# Editing an antibody against a Nif11-like leader peptide

How can an antibody cover greasy side chains while satisfying the polar and charged groups beside them? That is the problem posed by this largely helical site on a Nif11-like leader peptide family natural product from Cyanophyceae. All structures and binding effects here are inferred by computation, not observed.

Target sequence: MSVEAVNQFLQKVAEDQSLQTELASVLGTPNDRDLTTELAKQNGYDFTSEELWAEVQKRQAELTQKQEAGELEMSDEELEAVAGGVSPI

Starting antibody Fv: VH: EVQLVESGGGLVQPGGSLRLSCAASGYTISKYIMHWVRQAPGKGLEWVGYNFHGLAITNYNEKFKGRFTISSDKSKNTAYLQMNSLRAEDTAVYYCSRGLGAHGLDYWGQGTLVTVSS VL: DIQMTQSPSSLSASVGDRVTITCRASQAIRSYLAWYQQKPGKAPKLLIYSASRLATGVPSRFSGSGSGTDFTLTISSLQPEDFATYYCQENYSSSTTFGQGTKVEIK

Here is the predicted structure of the unmutated complex.
Amino acid sequence: MSVEAVNQFLQKVAEDQSLQTELASVLGTPNDRDLTTELAKQNGYDFTSEELWAEVQKRQAELTQKQEAGELEMSDEELEAVAGGVSPI
Amino acid sequence: EVQLVESGGGLVQPGGSLRLSCAASGYTISKYIMHWVRQAPGKGLEWVGYNFHGLAITNYNEKFKGRFTISSDKSKNTAYLQMNSLRAEDTAVYYCSRGLGAHGLDYWGQGTLVTVSS
Amino acid sequence: DIQMTQSPSSLSASVGDRVTITCRASQAIRSYLAWYQQKPGKAPKLLIYSASRLATGVPSRFSGSGSGTDFTLTISSLQPEDFATYYCQENYSSSTTFGQGTKVEIK
Repeated sequence: MSVEAVNQFLQKVAEDQSLQTELASVLGTPNDRDLTTELAKQNGYDFTSEELWAEVQKRQAELTQKQEAGELEMSDEELEAVAGGVSPI
Repeated sequence: EVQLVESGGGLVQPGGSLRLSCAASGYTISKYIMHWVRQAPGKGLEWVGYNFHGLAITNYNEKFKGRFTISSDKSKNTAYLQMNSLRAEDTAVYYCSRGLGAHGLDYWGQGTLVTVSS
Repeated sequence: DIQMTQSPSSLSASVGDRVTITCRASQAIRSYLAWYQQKPGKAPKLLIYSASRLATGVPSRFSGSGSGTDFTLTISSLQPEDFATYYCQENYSSSTTFGQGTKVEIK
């Protein structure tokens, strides 16, 4: 239902730097989860705070996984240079 | 006071990988946007991408999409730029900078030099 | 992507001169434009945001104007510390683009 609205909102934030400025004033305050959801509603995006922050957590986990994969990525030349008996698995 | 300190630059061979760090102090990175901007020797500024840490929003200059990954570790108050499949043309000073959306990039680190050469 | 073109690429000026640098966007960006100063070996410094708003601590001799596609940075009376390279940056779209820079040199 509202996961699509969350994704549309996050896309709008990525495209609208004035909205980013408003969000920067809200994030990190005591009620930021609810205030962020209300700001989204004022901009035509209807979802709950739980739906927003579940999607944010999912995206944060995906970014961490991608960074970890990039840290382990090595060229064939690098693997040959550092291979002292270590097999990639 | 707000400080940004880049590290992790150095010499790397073409096709190699490198991870840059941007340690922030004086503020919490999860509240703001962190940009990466590079400058090749004698050249202008080129935007690499940003991460809006609090909302896990990431955008890249399309030129780098697929090779570079921007991320953060909130517990260390640190942002990262993972660079893969490096080319000679990626040789540059890399800056991190705090963004305020329409209010621009208000704090910058000192930069870290990445040299991609045989 | 939005292309940003600065003019001129370089100029020579004397202390006390009025200096004008222009920036043109390939499409309308409202007033979502920033200006930066960069001295050799240093990181850029924010001067102007939202086309015309002075950043904290920036001297009042700096001013910005424009909206849409055409923007101007003006230094009303050039000082010795103003010899630097100046960059514009659009903050309109999901990406962001710098102009190629304008080098202001001492005559």

Numbering is sequential along each chain, and heavy and light denote the antibody's chains. Each variant is compared with the parent sequence, the best design so far.

## Phenylalanine in place of light Ser94

Problem: What does an aromatic ring do here in CDR-L3?

Solution: It brings a predicted loss. Serine rests against target Glu15, whose charge may suit a small polar neighbor better. The variant cannot be placed reliably, so its new contacts are unknown.

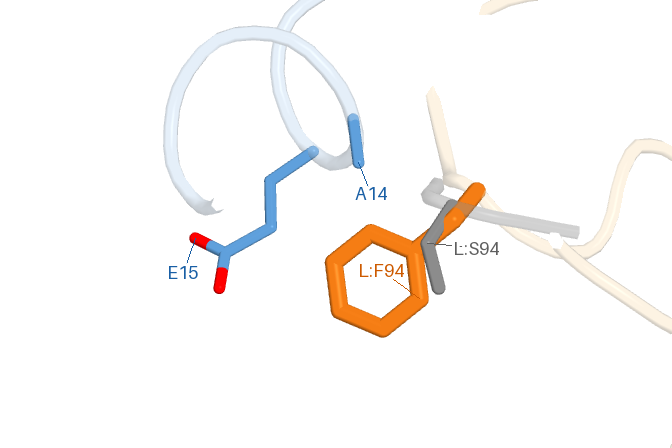
Phenylalanine in place of light Ser94, with the old side chain gray, the new one orange, and target Ala14 and Glu15 blue. In every panel, a dashed line is a polar contact in that particular model; the text goes by what most predictions agree on, which may be fewer bonds.

## Glutamate in place of heavy Leu55

Problem: How does an acid fare here in CDR-H2?

Solution: It is predicted to be severely damaging. Leucine nestles against target Leu10, Leu23, Leu27 and Trp53, a hydrophobic patch where burying a charge is probably costly. No dependable binding geometry emerges.

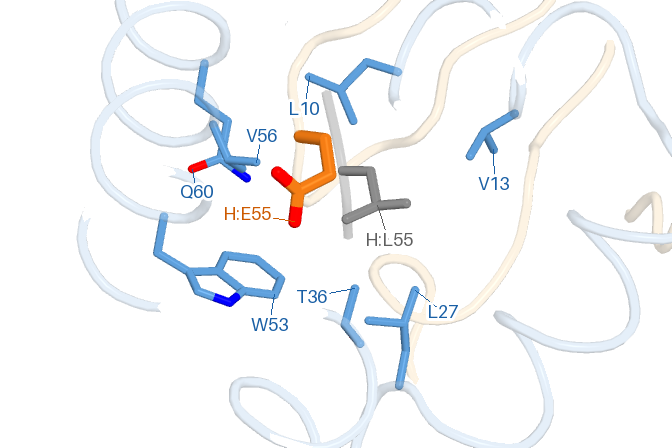
Glutamate in place of heavy Leu55, overlaid on the parent's pose near target Leu10, Leu27 and Trp53.

## Phenylalanine in place of heavy Leu100

Problem: What follows from a larger hydrophobic residue in CDR-H3?

Solution: The variant is inferior by the score, and its placement is uncertain. Leucine hydrogen-bonds to target Thr21 through its backbone, which phenylalanine shares, so the contacts leave this result unexplained.

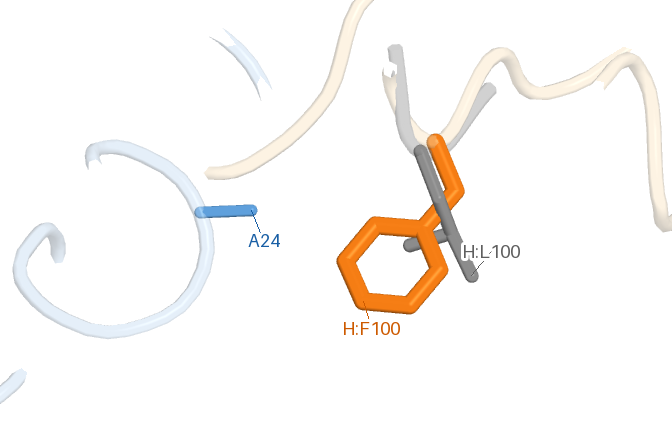
Phenylalanine in place of heavy Leu100, with target Ala24.

## Tryptophan in place of heavy Asn59

Problem: How does a large ring compare with this CDR-H2 amide?

Solution: The edit is predicted to be harmful. Asparagine hydrogen-bonds to the backbone of target Ala14, and tryptophan may be too bulky to do likewise, though its position is unresolved.

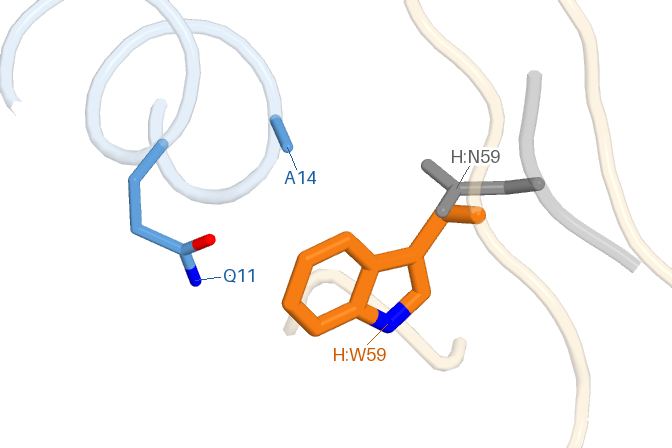
Tryptophan in place of heavy Asn59, with target Gln11 and Ala14.

## Leucine in place of heavy Ala56

Problem: What does a longer aliphatic side chain do here in CDR-H2?

Solution: A predicted loss follows, with no trustworthy arrangement of the complex. Alanine's methyl already meets target Arg59 and Gln60, so leucine may crowd their helix.

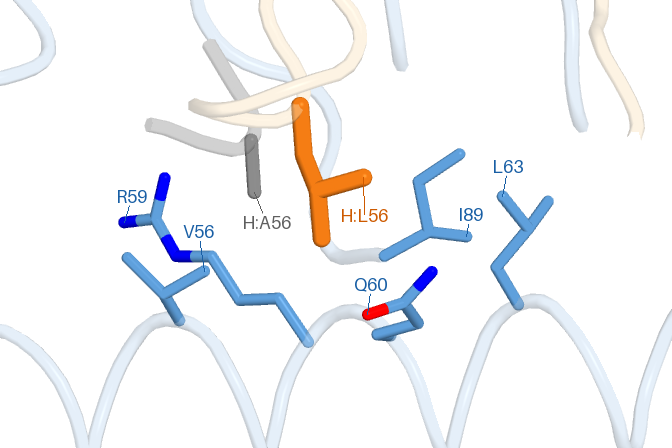
Leucine in place of heavy Ala56, with target Val56, Arg59, Gln60 and Leu63.

## Tyrosine in place of heavy Gly101

Problem: What happens when this CDR-H3 glycine acquires a ring?

Solution: The change is predicted to be damaging. Glycine only grazes target Gln17, Gln20 and Thr21, but sparse contact need not mean spare room. Tyrosine may obstruct the loop's approach, although its placement is unreliable.

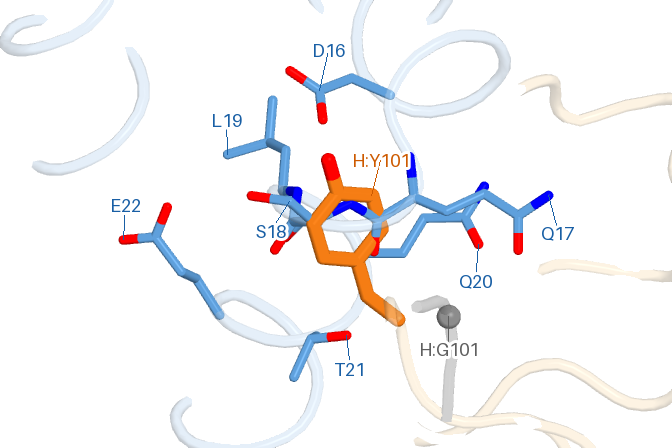
Tyrosine in place of heavy Gly101, overlaid on the parent's pose near target Gln17, Gln20 and Thr21.

## Lysine in place of heavy Ile57

Problem: How does a positive charge fare here in CDR-H2?

Solution: The predicted loss is large. Isoleucine covers target Leu10, Val13 and Ala14, whose nonpolar side chains presumably offer lysine's charge no partner. The variant finds no convincing orientation.

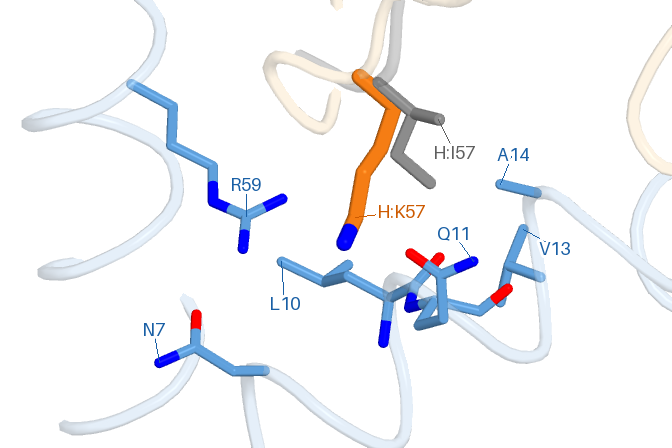
Lysine in place of heavy Ile57, overlaid on the parent's pose near target Leu10, Val13 and Ala14.

## Tyrosine in place of heavy Ala56

Problem: What does a hydroxyl-bearing ring do at this position?

Solution: It is predicted to be harmful, and the geometry is doubtful. Tyrosine could in principle stack against target Arg59, but like leucine it may overfill alanine's space.

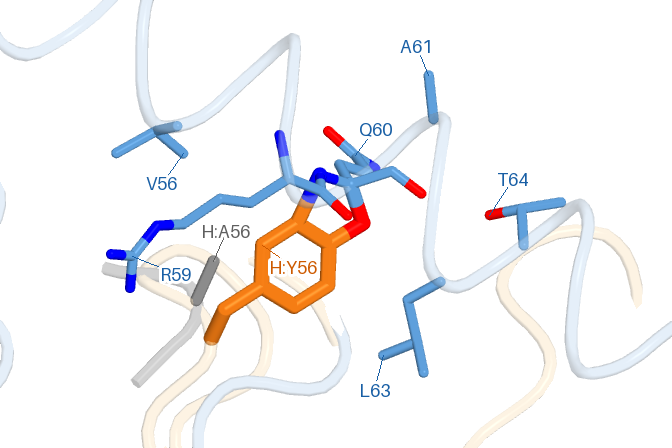
Tyrosine in place of heavy Ala56, with target Arg59, Gln60 and Leu63.

## Aspartate in place of heavy Gly101

Problem: How does a short acid compare with glycine?

Solution: By the score it is inferior, with no reliable placement beside target Gln17, Gln20 and Thr21. Since aspartate and tyrosine differ so much, the loop may depend on glycine's smallness or backbone freedom.

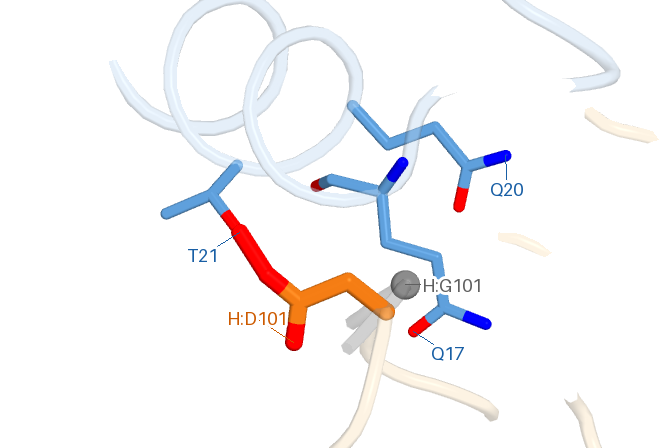
Aspartate in place of heavy Gly101, with target Gln17, Gln20 and Thr21.

## Histidine in place of heavy Ala56

Problem: What about a smaller, polar ring?

Solution: Histidine also gives a predicted loss and an unsettled complex. Aliphatic, aromatic and polar replacements all outsize alanine, suggesting that space beside target Arg59 and Gln60 is the limit.

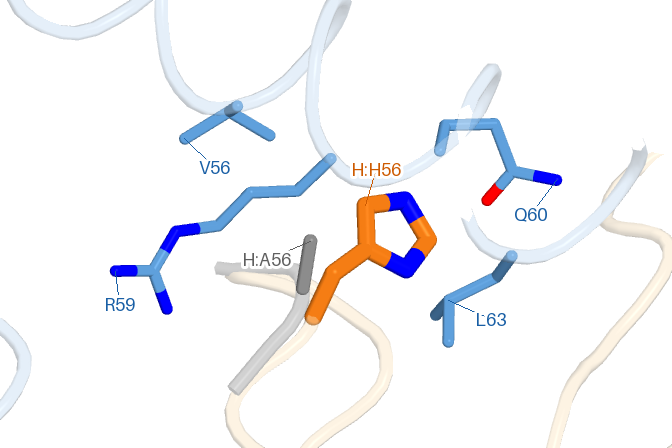
Histidine in place of heavy Ala56, with target Val56, Arg59 and Gln60.

## Phenylalanine in place of heavy Ile57

Problem: What happens when a branched side chain becomes aromatic?

Solution: The edit is predicted to be damaging, though less so than lysine. Its contacts are uncertain, but target Leu10, Val13 and Ala14 seem to favor isoleucine's shape as well as its hydrophobicity.

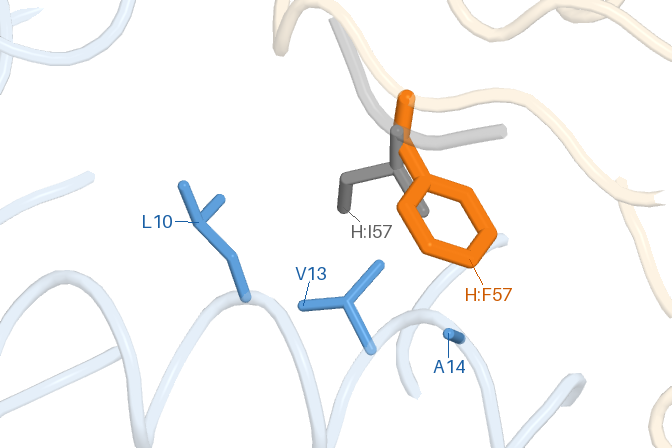
Phenylalanine in place of heavy Ile57, with target Leu10, Val13 and Ala14.

## Asparagine in place of heavy Lys31

Problem: How does a neutral amide fare in CDR-H1?

Solution: It is predicted to be tolerated, with essentially no change. Lysine lies against target Leu27 and Gly28. Asparagine keeps the first contact and hydrogen-bonds to the Gly28 backbone, while heavy His53 gains packing on target Gln60. The exchange appears even, and the parent sequence stays.

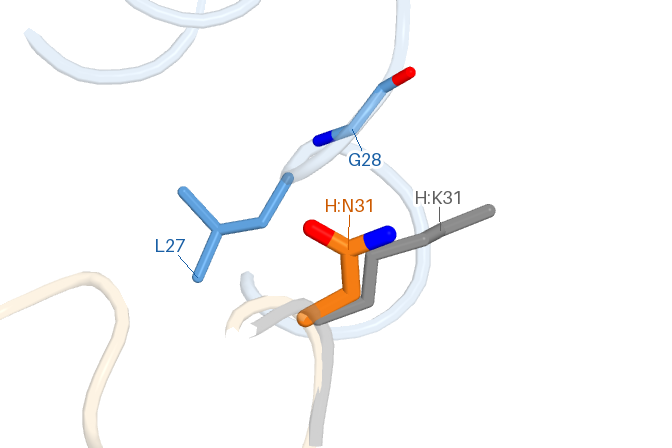
Asparagine in place of heavy Lys31, with target Leu27 and Gly28.

## Serine in place of heavy Leu55

Problem: What does a small, uncharged polar residue do here?

Solution: It is predicted to be very harmful and leaves the docking unresolved. Serine and glutamate both remove leucine's hydrophobic bulk from target Leu10, Leu23, Leu27 and Trp53, so charge alone is unlikely to be the explanation.

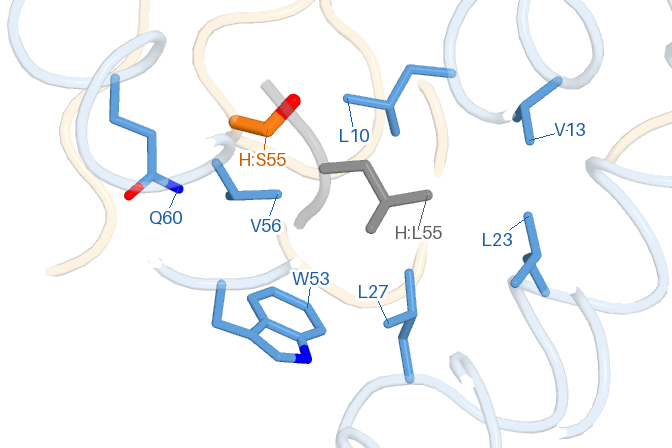
Serine in place of heavy Leu55, overlaid on the parent's pose near target Leu10, Leu23, Leu27 and Trp53.

## Proline in place of heavy Leu100

Problem: What follows from constraining the CDR-H3 backbone?

Solution: The result is a predicted loss, without a dependable structure. Proline, like phenylalanine, might disturb the loop shape behind the hydrogen bond to target Thr21, but that is conjecture.

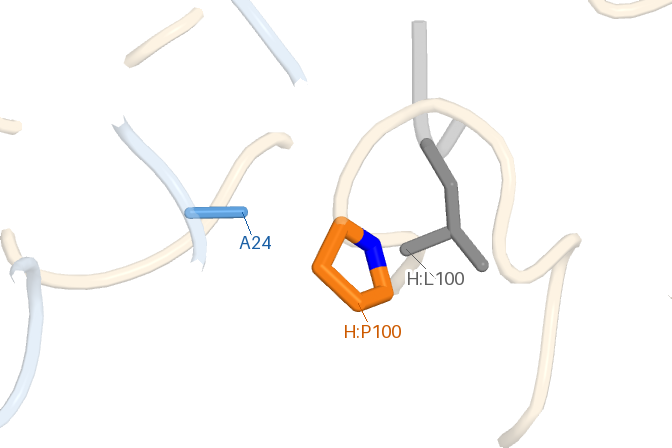
Proline in place of heavy Leu100, with target Ala24.

## Proline in place of heavy Phe52

Problem: How does proline compare with this CDR-H2 aromatic?

Solution: The variant is far inferior by the score and cannot be positioned with confidence. Phenylalanine spans target Val13, Gln20, Leu23 and Leu27. Proline probably forfeits that broad cover and may also distort the loop.

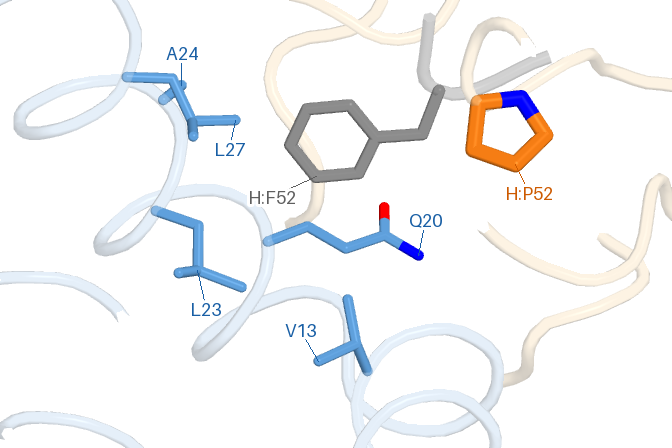
Proline in place of heavy Phe52, overlaid on the parent's pose near target Val13, Gln20, Leu23 and Leu27.

## Arginine in place of heavy Gly54

Problem: What happens when this CDR-H2 glycine becomes long and basic?

Solution: There is a large predicted gain. Glycine merely brushes target Leu27, Trp53, Val56 and Gln60, whereas arginine lies along Leu27 and forms a salt bridge with target Asp32. These additions apparently outweigh the nearby like charge of target Arg33 and the lost packing of heavy Phe52 on target Gln20 and heavy Leu55 on target Leu27. This variant becomes the parent sequence.

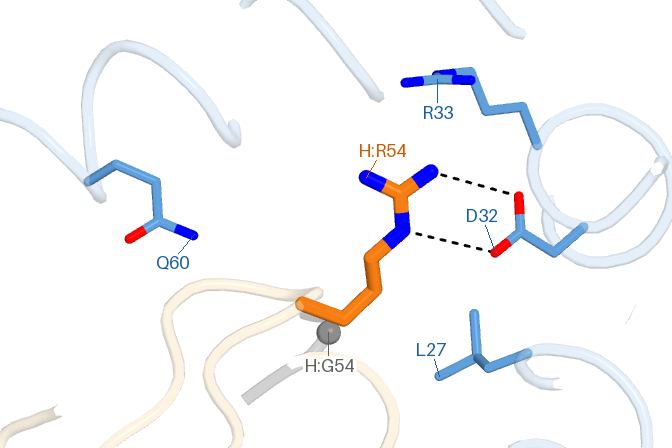
Arginine in place of heavy Gly54, with target Leu27, Asp32 and Arg33.

## Leucine in place of light Asn91

Problem: How does a nonpolar residue fare here in CDR-L3?

Solution: It is predicted to be advantageous. In the current parent sequence, asparagine scarcely reaches target Gln17, while leucine packs against it. Glutamine has a hydrocarbon stem beneath its amide, which may explain the fit. The edit is carried forward.

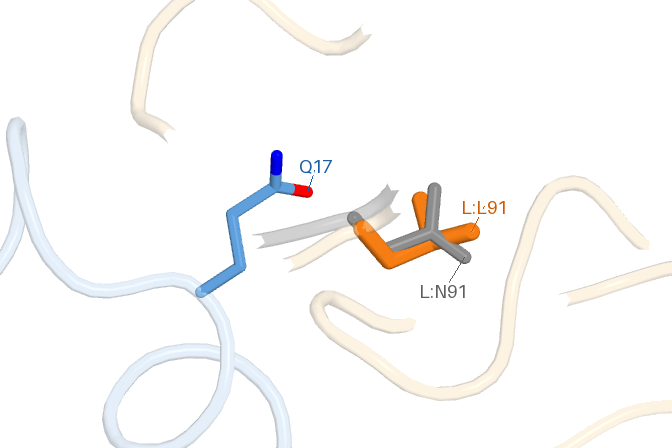
Leucine in place of light Asn91, with target Gln17.

## Asparagine in place of heavy Lys31

Problem: What does this edit do alongside heavy Arg54 and light Leu91?

Solution: Now it is predicted to be helpful, and it is kept. Lysine here contacts only target Gly28, and asparagine trades that for Leu27. Regaining this packing may explain why a previously neutral edit now matters, though the contacts do not settle it.

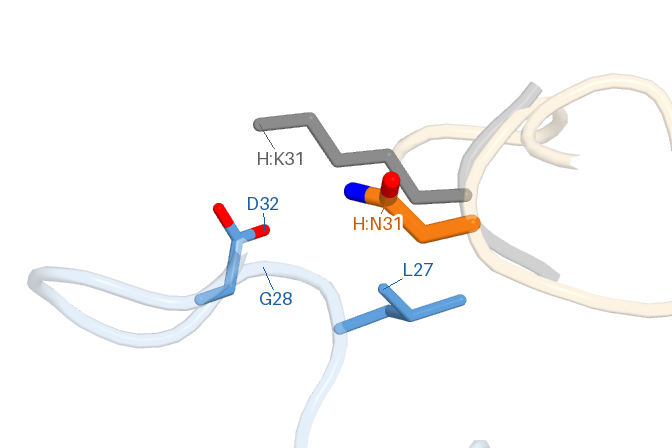
Asparagine in place of heavy Lys31, with target Leu27, Gly28 and Asp32.

## What does this target want from a binder?

The best design combines heavy Asn31, heavy Arg54 and light Leu91. It is far superior to the start by the score, with a confidently predicted interface.

Final sequence: VH: EVQLVESGGGLVQPGGSLRLSCAASGYTISNYIMHWVRQAPGKGLEWVGYNFHRLAITNYNEKFKGRFTISSDKSKNTAYLQMNSLRAEDTAVYYCSRGLGAHGLDYWGQGTLVTVSS VL: DIQMTQSPSSLSASVGDRVTITCRASQAIRSYLAWYQQKPGKAPKLLIYSASRLATGVPSRFSGSGSGTDFTLTISSLQPEDFATYYCQELYSSSTTFGQGTKVEIK

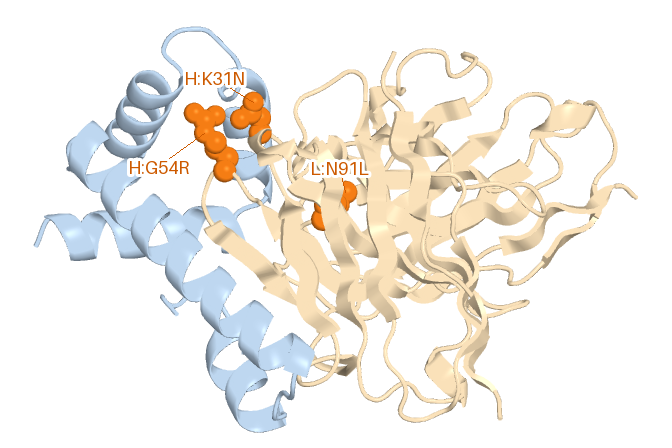
The final complex, with the target pale blue, the antibody pale orange and the changed side chains as orange spheres.

The predictions favor a hydrophobic CDR-H2 core: heavy Phe52, Leu55 and Ile57 covering target Leu10, Val13, Ala14, Leu23, Leu27 and Trp53. At its edge they favor a long basic residue, heavy Arg54, reaching target Asp32. Light Leu91 supplies nonpolar packing on target Gln17, and with those two edits present, the short amide of heavy Asn31 suits target Leu27.

Polar contacts complete the modelled interface. Heavy Tyr50 hydrogen-bonds to target Ala14 and Gln20, and the backbone of heavy Leu100 and Ala102 to target Thr21, although Tyr50 and Ala102 are never varied here.

The predictions most strongly disfavor polar or charged replacements for heavy Leu55, lysine in place of heavy Ile57, and proline in place of heavy Phe52. They also favor keeping heavy Ala56, heavy Gly101 and light Ser94 small, retaining heavy Leu100, and avoiding large rings at heavy Ile57 and Asn59.